# Substitutions in a minibinder against acireductone dioxygenase

The starting design is a 93-residue minibinder that lays its second and third helices against the Fe(2+)-requiring acireductone dioxygenase from Cyanophyceae.

Target sequence: MAILQLSNGKVCGNSSEIVRELALFNVQLQHYSLEAPQHWADLLAEDVLPDLEKRQILELCDRQLESLKQETSYLWSDLLVFHPGSSQLHSISTYNRYHTHKAPEALYILSGEAIFSFIELDGQQVQLLVQPGDYVQIAAGVEHWFSPTASLEFKAVRYFTTVDGWVPQYTELGELKKLR

Starting design: NKLKDELVKIFDDFIDKLDKFLKDNIDFLKKLDDGYVEKSLRNFINYVREIIEELKKAETEEEIKEKTINVLGMIRQGRLDARFLVIKWIRKQ

A model of the two together, with the target as the first chain:
């Protein structure tokens, strides 16, 4: 279950409260437990996934999220994978600065954990911990950053509405590279 | 660059102390969250050391700036992770 910590220190663990708070940022949160055979749990535990297995995972997620796919005009998807020693860890510095995207972005968490940060109207930051089964959709133009947790283990499906994918537009906070 | 060398020293000292803490307390840390705390701390230490090495190799002012911000960004992630770990522990009580 996702956890939201507000800037005043309040912790929102109740899903209705989290959804209501995130709606203020134009962020949607839903939860879809991954209903997969046991061998998929073993597969999701693997650090390196062959291309065939990646496609099978994406097809399963498409079936489980069919209603969301029909509501949103996703063109394509891929699998985001972080693990210790992965070359993909170099991309963390791309996402962990405040930025926006010109298109909506959506993420379905399969394994591991990650943190999103959002900006309140008063400039204070809130943090959302996402966990397996969480589906997050961030509207175009929403200022945020993203990173896997310090475990550096994370798998999620990314859904794209454009062929260019997620292109960050760094904001003033992202260009100043402030730490909070 | 004297500033780069001082930053590297500060970062190395920090991560070395954290690594000593991990090694001195490994049995206790392995009991937290089914071993997730120890694993996360170990993975964090190893990765931060890798990006400190990238900072050591940086030659231009822009490279030094970028690599320093990357190290500081990962330290922020470690702090945020610790906060969420405490929150999860409290909720289990």
């Amino acid at each position: 279950m996702a956890i939201l910590q507000l800037s005043n220190g309040k912790v929102c663990g109740n899903s209705s409260e989290i959804v209501r708070e995130l709606a203020l940022f134009n962020v949607q949160l839903q939860h879809y437990s991954l209903e997969a055979p046991q061998h998929w749990a073993d597969l999701l535990a693997e650090d390196v996934l062959p291309d065939l297995e990646k496609r099978q995972i994406l097809e399963l997620c498409d079936r489980q999220l069919e209603s969301l796919k029909q509501e949103t005009s996703y063109l394509w998807s891929d699998l985001l994978v972080f693990h210790p020693g992965s070359s993909q860890l170099h991309s963390i510095s791309t996402y962990n600065r405040y930025h926006t995207h010109k298109a909506p972005e959506a993420l379905y968490i399969l394994s591991g954990e990650a943190i999103f940060s959002f900006i309140e109207l008063d400039g204070q930051q809130v943090q959302l911990l996402v966990q397996p089964g969480d589906y997050v959709q961030i509207a175009a133009g929403v200022e945020h950053w993203f990173s896997p947790t310090a475990s550096l283990e994370f798998k999620a499906v990314r859904y794209f509405t454009t062929v260019d994918g997620w292109v960050p537009q760094y904001t003033e906070l992202g260009e100043l590279k402030k730490l909070r | 660059n004297k500033l780069k060398d001082e930053l590297v020293k500060i970062f190395d000292d920090f991560i070395d102390k954290l690594d000593k803490f991990l090694k001195d307390n490994i049995d206790f840390l392995k009991k937290l969250d089914d071993g997730y705390v120890e694993k996360s701390l170990r993975n964090f230490i190893n990765y931060v050391r890798e990006i400190i090495e990238e900072l050591k190799k940086a030659e231009t002012e822009e490279e030094i700036k970028e690599k320093t911000i990357n190290v500081l960004g990962m330290i922020r992630q470690g702090r945020l992770d610790a906060r969420f770990l405490v929150i999860k522990w409290i909720r289990k009580q």

Binder helix 2 runs along target residues T149 to E153 and also reaches P84, L89 and E113. Binder helix 3 extends from the target loop at N96 and R97 across a strand surface that includes W145, I115, Q127, L129 and I3. All structures and all effects on binding are computed estimates, not measurements. Each mutant is compared with the baseline, the best design up to that point.

## Y36I

With Y36I, the binder is predicted to bind the target less avidly. In the starting design, this helix 2 tyrosine hydrogen-bonds to target E113, T149 and S151. Isoleucine has no polar side-chain group to do the same, but the mutant cannot be placed reliably, so that explanation is tentative. Y36 stays.

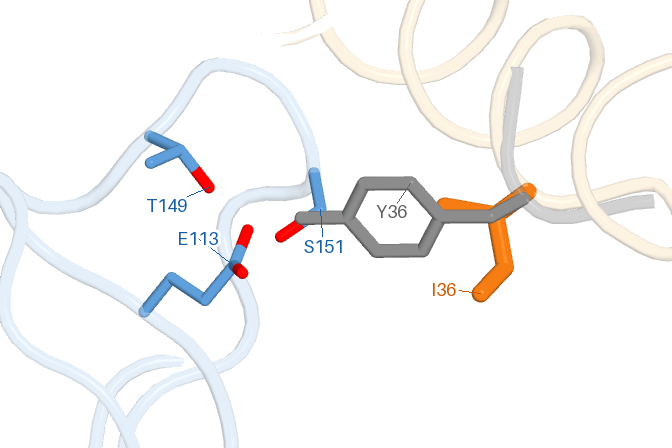
Y36I beside target E113, T149 and S151, with the old side chain in gray, the new one in orange and target residues in blue. Each close-up shows one of several predicted models, with close polar atoms joined by dashes; only those that persist from model to model count as bonds in the text.

## L80V

Introducing L80V is expected to raise binding greatly. On binder helix 3, leucine rests against target Q127 and W145; valine keeps both and adds I115. Binder S40 also gains contact with target A150, and binder F84 with target Q5. The shorter, branched side chain may let the helix settle more snugly on the strands. L80V enters the baseline.

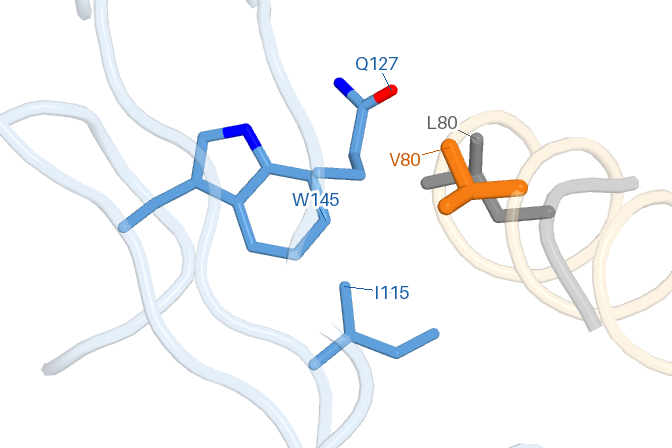
L80V with target I115, Q127 and W145.

## N43V

Following N43V, the binder is predicted to bind more weakly. Valine preserves this helix 2 position's contacts with target P84 and L152 but loses the asparagine's hydrogen bond to the S151 backbone. Binder Y36 also loses its bond to target E113. Nonpolar contact alone seems a poor replacement for the amide, and N43 is retained.

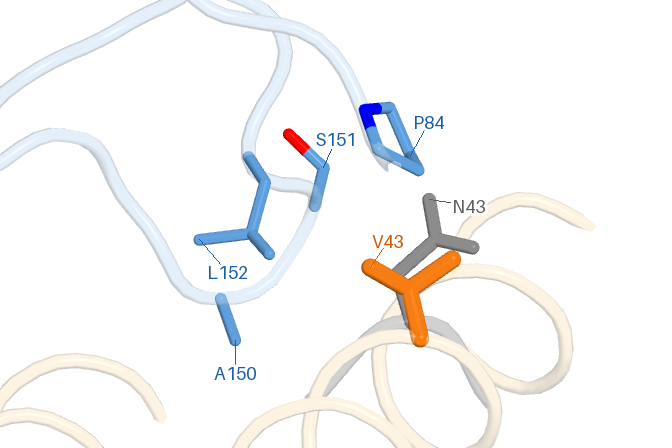
N43V near target P84, A150, S151 and L152.

## Y47P

In the Y47P variant, the binder's modelled hold on the target is much weaker. Tyrosine lies against target L89 and L152 and hydrogen-bonds to the L89 backbone, whereas proline makes no lasting contact. Binder Y36 and S40 lose contacts too, consistent with proline disturbing helix 2. The baseline keeps Y47.

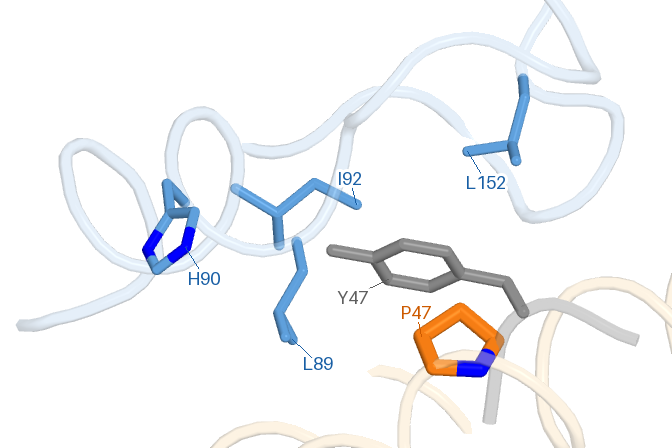
Y47P with target L89, H90, I92 and L152.

## F84E

For F84E, the computed binding verdict is strongly unfavorable. The binder's phenylalanine covers a largely nonpolar patch formed by target I3, Q5, I115, Q127, L128 and L129. Burying a carboxylate there would probably be costly, although the mutant's placement is too uncertain to show its contacts. F84 stays.

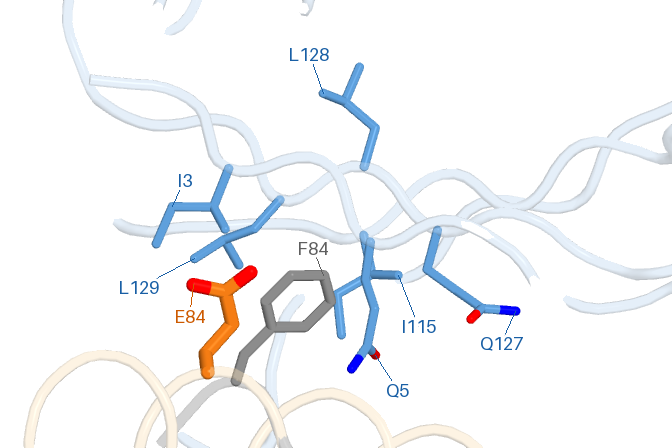
F84E laid onto the earlier design's pose, with target I3, Q5, I115, Q127, L128 and L129.

## Y36S

With Y36S, the binder is expected to bind less avidly. Serine keeps a hydroxyl but makes no stable target contact, and binder R83 loses its hydrogen bond to target Q5. Taken with Y36I, this suggests that bonding to target E113, T149 and S151 takes both the reach and the polar tip of tyrosine. The substitution is dropped.

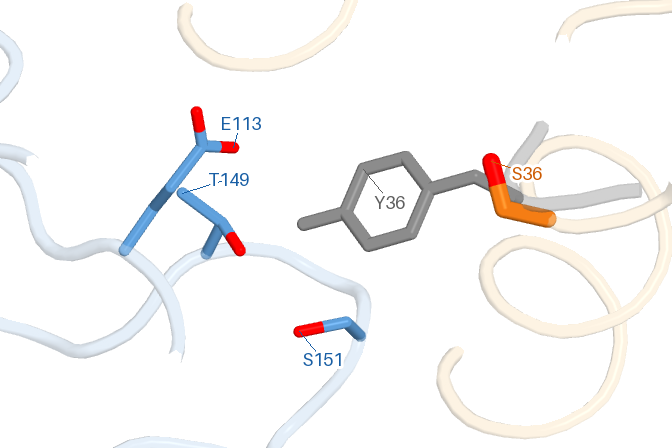
Y36S beside target E113, T149 and S151.

## D81I

Introducing D81I is predicted to lower binding sharply. On binder helix 3, isoleucine retains the aspartate's contacts with target T149 and A150 and adds I115, but gives up the hydrogen bond to the A150 backbone. The salt bridge from binder E66 to target R97 also disappears. The added packing apparently cannot repay these polar losses, and D81 remains.

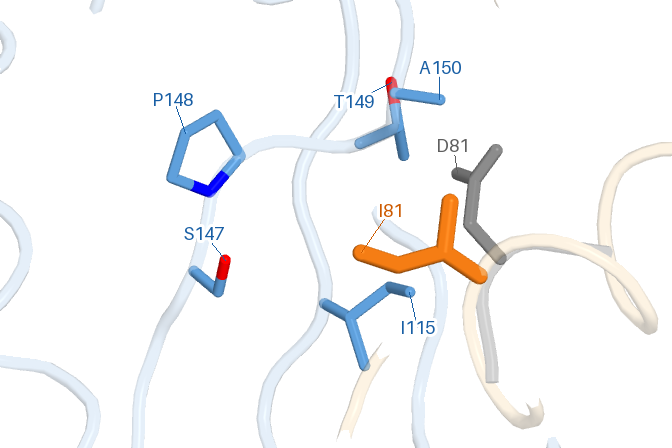
D81I with target I115 and S147 through A150.

## N43L

Following N43L, the binder is computed to bind far more weakly. No dependable bound arrangement emerges, so the leucine's contacts are unknown. Like valine, it cannot supply the side-chain hydrogen bond to the backbone of target S151, though this does not explain why it fares worse. N43 is kept.

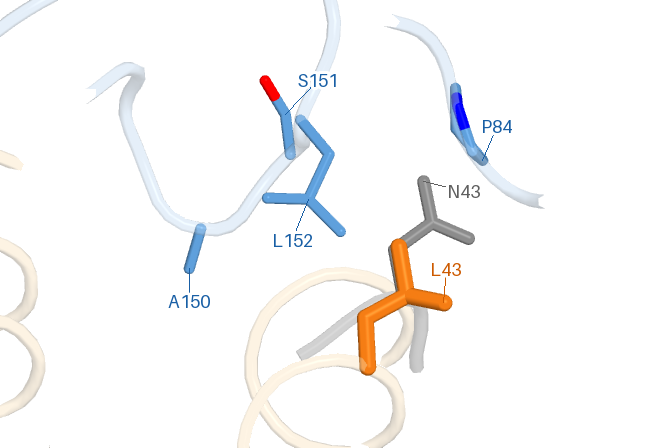
N43L near target P84, A150, S151 and L152.

## D81L

In the D81L variant, the binder's predicted hold is much weaker. The mutant cannot be positioned with confidence. Since isoleucine is also costly here, the aspartate's hydrogen bond to the backbone of target A150 plausibly matters more than added nonpolar surface. The baseline is unchanged.

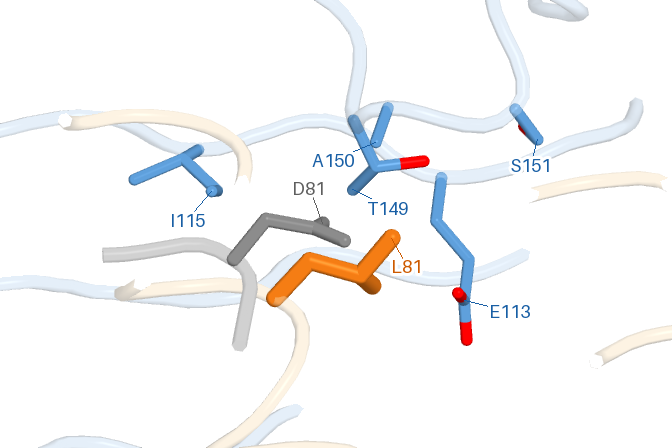
D81L with target E113, I115, T149, A150 and S151.

## L85M

For L85M, the predicted effect on binding is favorable. Leucine at this helix 3 position has no persistent target contact, while methionine just grazes target A150, and binder D81 gains contact with target I115. The flexible side chain may ease the local fit, but such small changes explain the gain only in part. L85M joins L80V in the baseline.

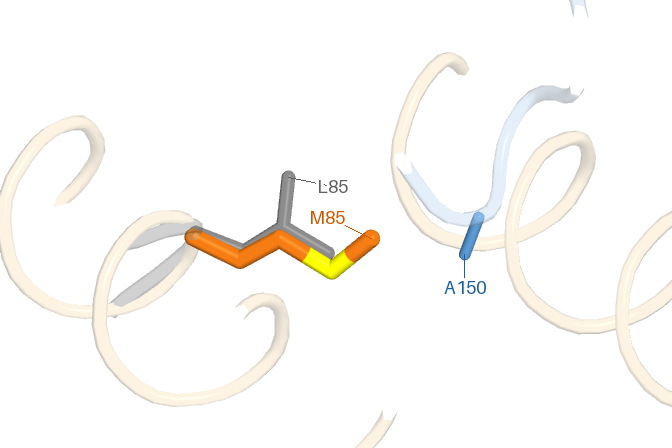
L85M beside target A150.

## F84Y

With F84Y, the binder is predicted to bind less avidly. Tyrosine forms hydrogen bonds to the target backbone at I3, Q127 and L129 but loses the phenylalanine's packing against Q127 and L128. Binder K88 also loses contact with target I3 and L129, and binder D81 with target I115. Accommodating the hydroxyl appears to cost more than its bonds return, so F84 stays.

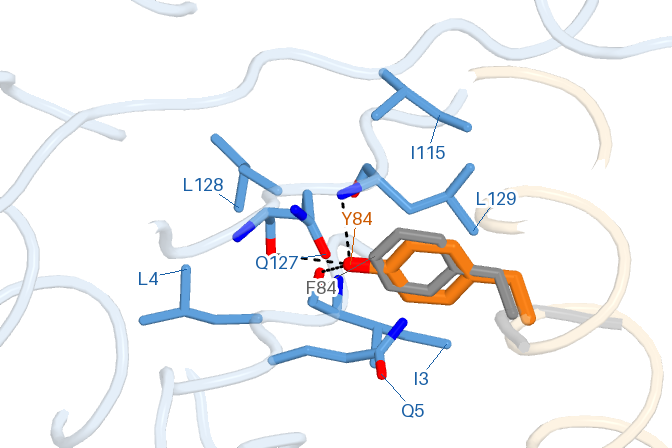
F84Y among target I3, Q5, I115, Q127, L128 and L129.

## R79D

Introducing R79D is expected to lower binding substantially. The binder's arginine only brushes target R180, aspartate has no steady partner, and binder D81 loses contact with target I115. These contacts do not account for so large an effect; the charge reversal or aspartate's low helix propensity may contribute. R79 is retained.

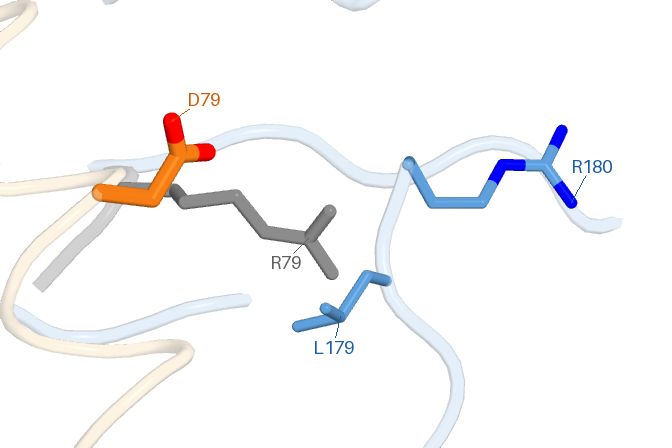
R79D near target L179 and R180.

## R91V

Following R91V, the modelled binder binds much more weakly. Near the end of helix 3, arginine leans on target I3. Valine loses that contact, as does binder I87, while binder I69 gains one with target K177. A long side chain may be needed to keep this end of the helix seated. R91 stays.

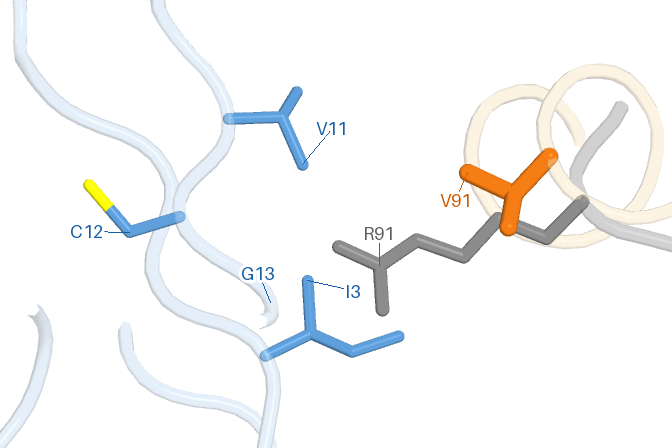
R91V with target I3, V11, C12 and G13.

## Q77M

In the Q77M variant, the binder's computed hold on the target is stronger. Glutamine on helix 3 contacts target W145 and S147 and hydrogen-bonds to the P148 backbone. Methionine gives up that bond but extends the packing to target I115, T149 and A150, and binder R76 and the G73 backbone gain hydrogen bonds to target N96. A flexible nonpolar chain seems to fill this site better. Q77M is carried forward with L80V and L85M.

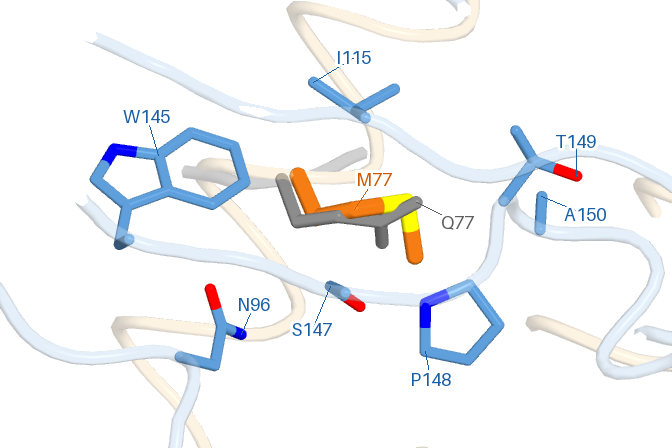
Q77M with target N96, I115, W145 and S147 through A150.

## M74T

For M74T, the computed binding verdict is about neutral. The binder's methionine lightly contacts target I92, N96 and L152, and threonine only skims N96. Hydrogen bonding to target N96 is gained at binder N70 and reduced at binder G73 and R76, with packing also traded elsewhere. These shifts may roughly cancel, and the baseline keeps M74.

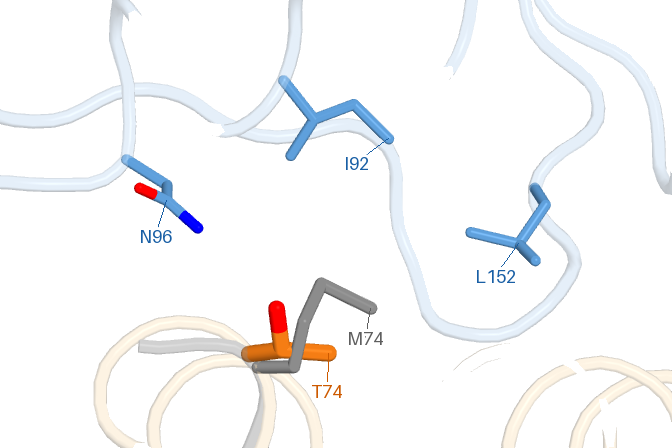
M74T near target I92, N96 and L152.

## Y47W

With Y47W, the binder is expected to bind less avidly. Tryptophan preserves the tyrosine's interactions with target L89 and L152 and adds I92. Elsewhere on helix 2, despite some new contacts, binder Y36 loses its hydrogen bond to target S151, binder S40 its packing there, and binder N43 its contact with target P84. The larger ring may shift the helix. Y47 remains.

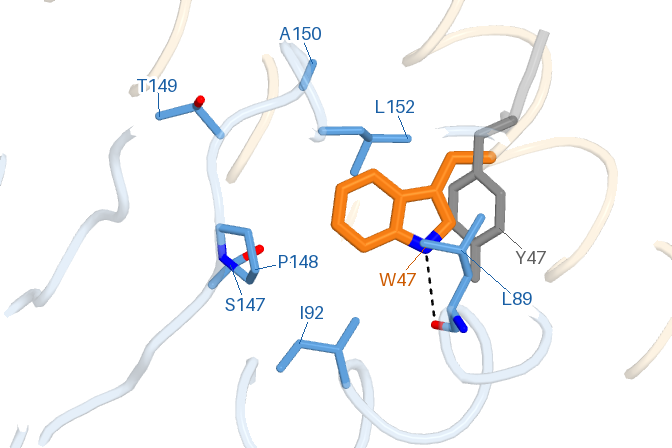
Y47W with target residues including L89, I92, A150 and L152.

## M77F

Introducing M77F is predicted to lower binding sharply. Phenylalanine touches much the same target surface as methionine, exchanging A150 for P148. However, binder G73 and R76 lose the hydrogen bonds to target N96 that came with Q77M, and R76 leaves target W145. The rigid ring probably fits at its neighbors' expense, so M77 stays.

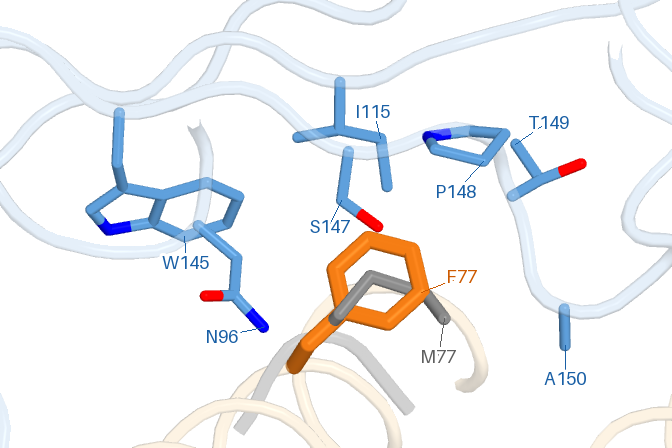
M77F with target N96, I115, W145 and S147 through A150.

## V80M

Following V80M, the binder is predicted to bind about as strongly as before. Methionine keeps target Q127 and W145 but loses I115, as do binder M77 and D81, and D81 comes close to the like-charged target E113. The contacts do not explain why this is tolerated. Because leucine has the same partners as methionine yet fares much worse than valine, shape or flexibility may matter more than reaching I115. V80 is kept.

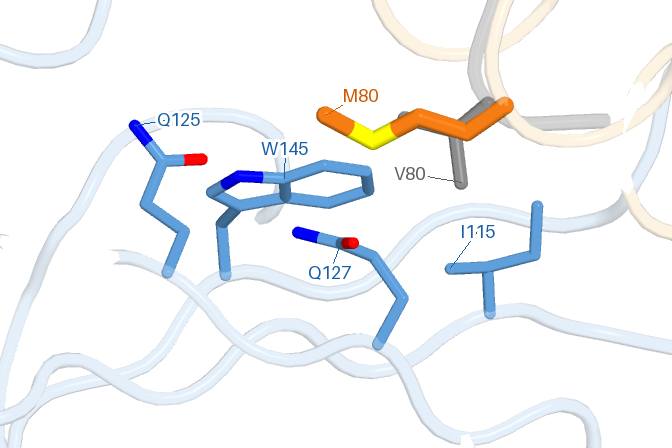
V80M with target I115, Q125, Q127 and W145.

## The design carrying Q77M, L80V and L85M

The best design of the series combines Q77M, L80V and L85M, all on helix 3. Its predicted binding is far better than that of the starting design, and its interface is modelled with confidence.

Final design: NKLKDELVKIFDDFIDKLDKFLKDNIDFLKKLDDGYVEKSLRNFINYVREIIEELKKAETEEEIKEKTINVLGMIRMGRVDARFMVIKWIRKQ

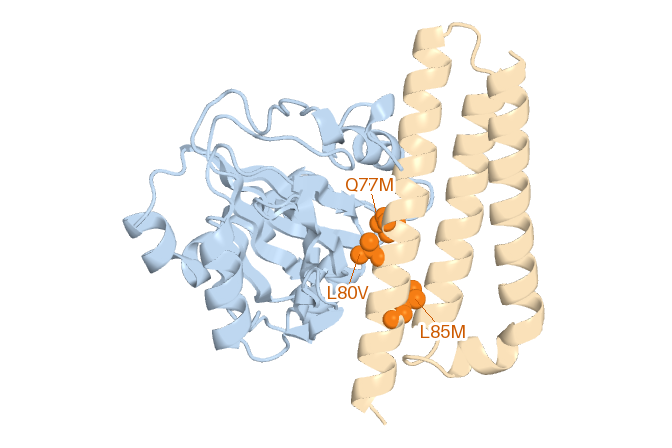
The whole final complex, with the target in pale blue, the binder in pale orange and the side chains that differ from the start as orange spheres.

## What the target asks of a binder

On binder helix 3, the predictions favor nonpolar side chains sized to the target's strand surface: a flexible methionine at 77 and a compact valine at 80 against target I115 and W145, and phenylalanine at 84 over target I3 and L129. Methionine is also tolerated at binder position 80 and is preferred to leucine at 85, while the lightly engaged position 74 accepts methionine or threonine.

Around target T149 to L152, the predictions favor specific hydrogen-bonding groups. Binder Y36 reaches target E113 and S151, and binder N43, Y47 and D81 bond to the target backbone at S151, L89 and A150, respectively. The arginines at binder positions 79 and 91 are also favored, despite their sparse contacts.

The binder changes to avoid, according to these predictions, are aliphatic replacements at 36, 43 and 81, short side chains at 36 and 91, leucine at 80, acidic residues at 79 and 84, and proline at 47. Bulkier rings at 47, 77 and 84 are disfavored as well: each makes new contacts of its own while other binder residues lose theirs, so a substitution is best judged by its effect on the whole interface.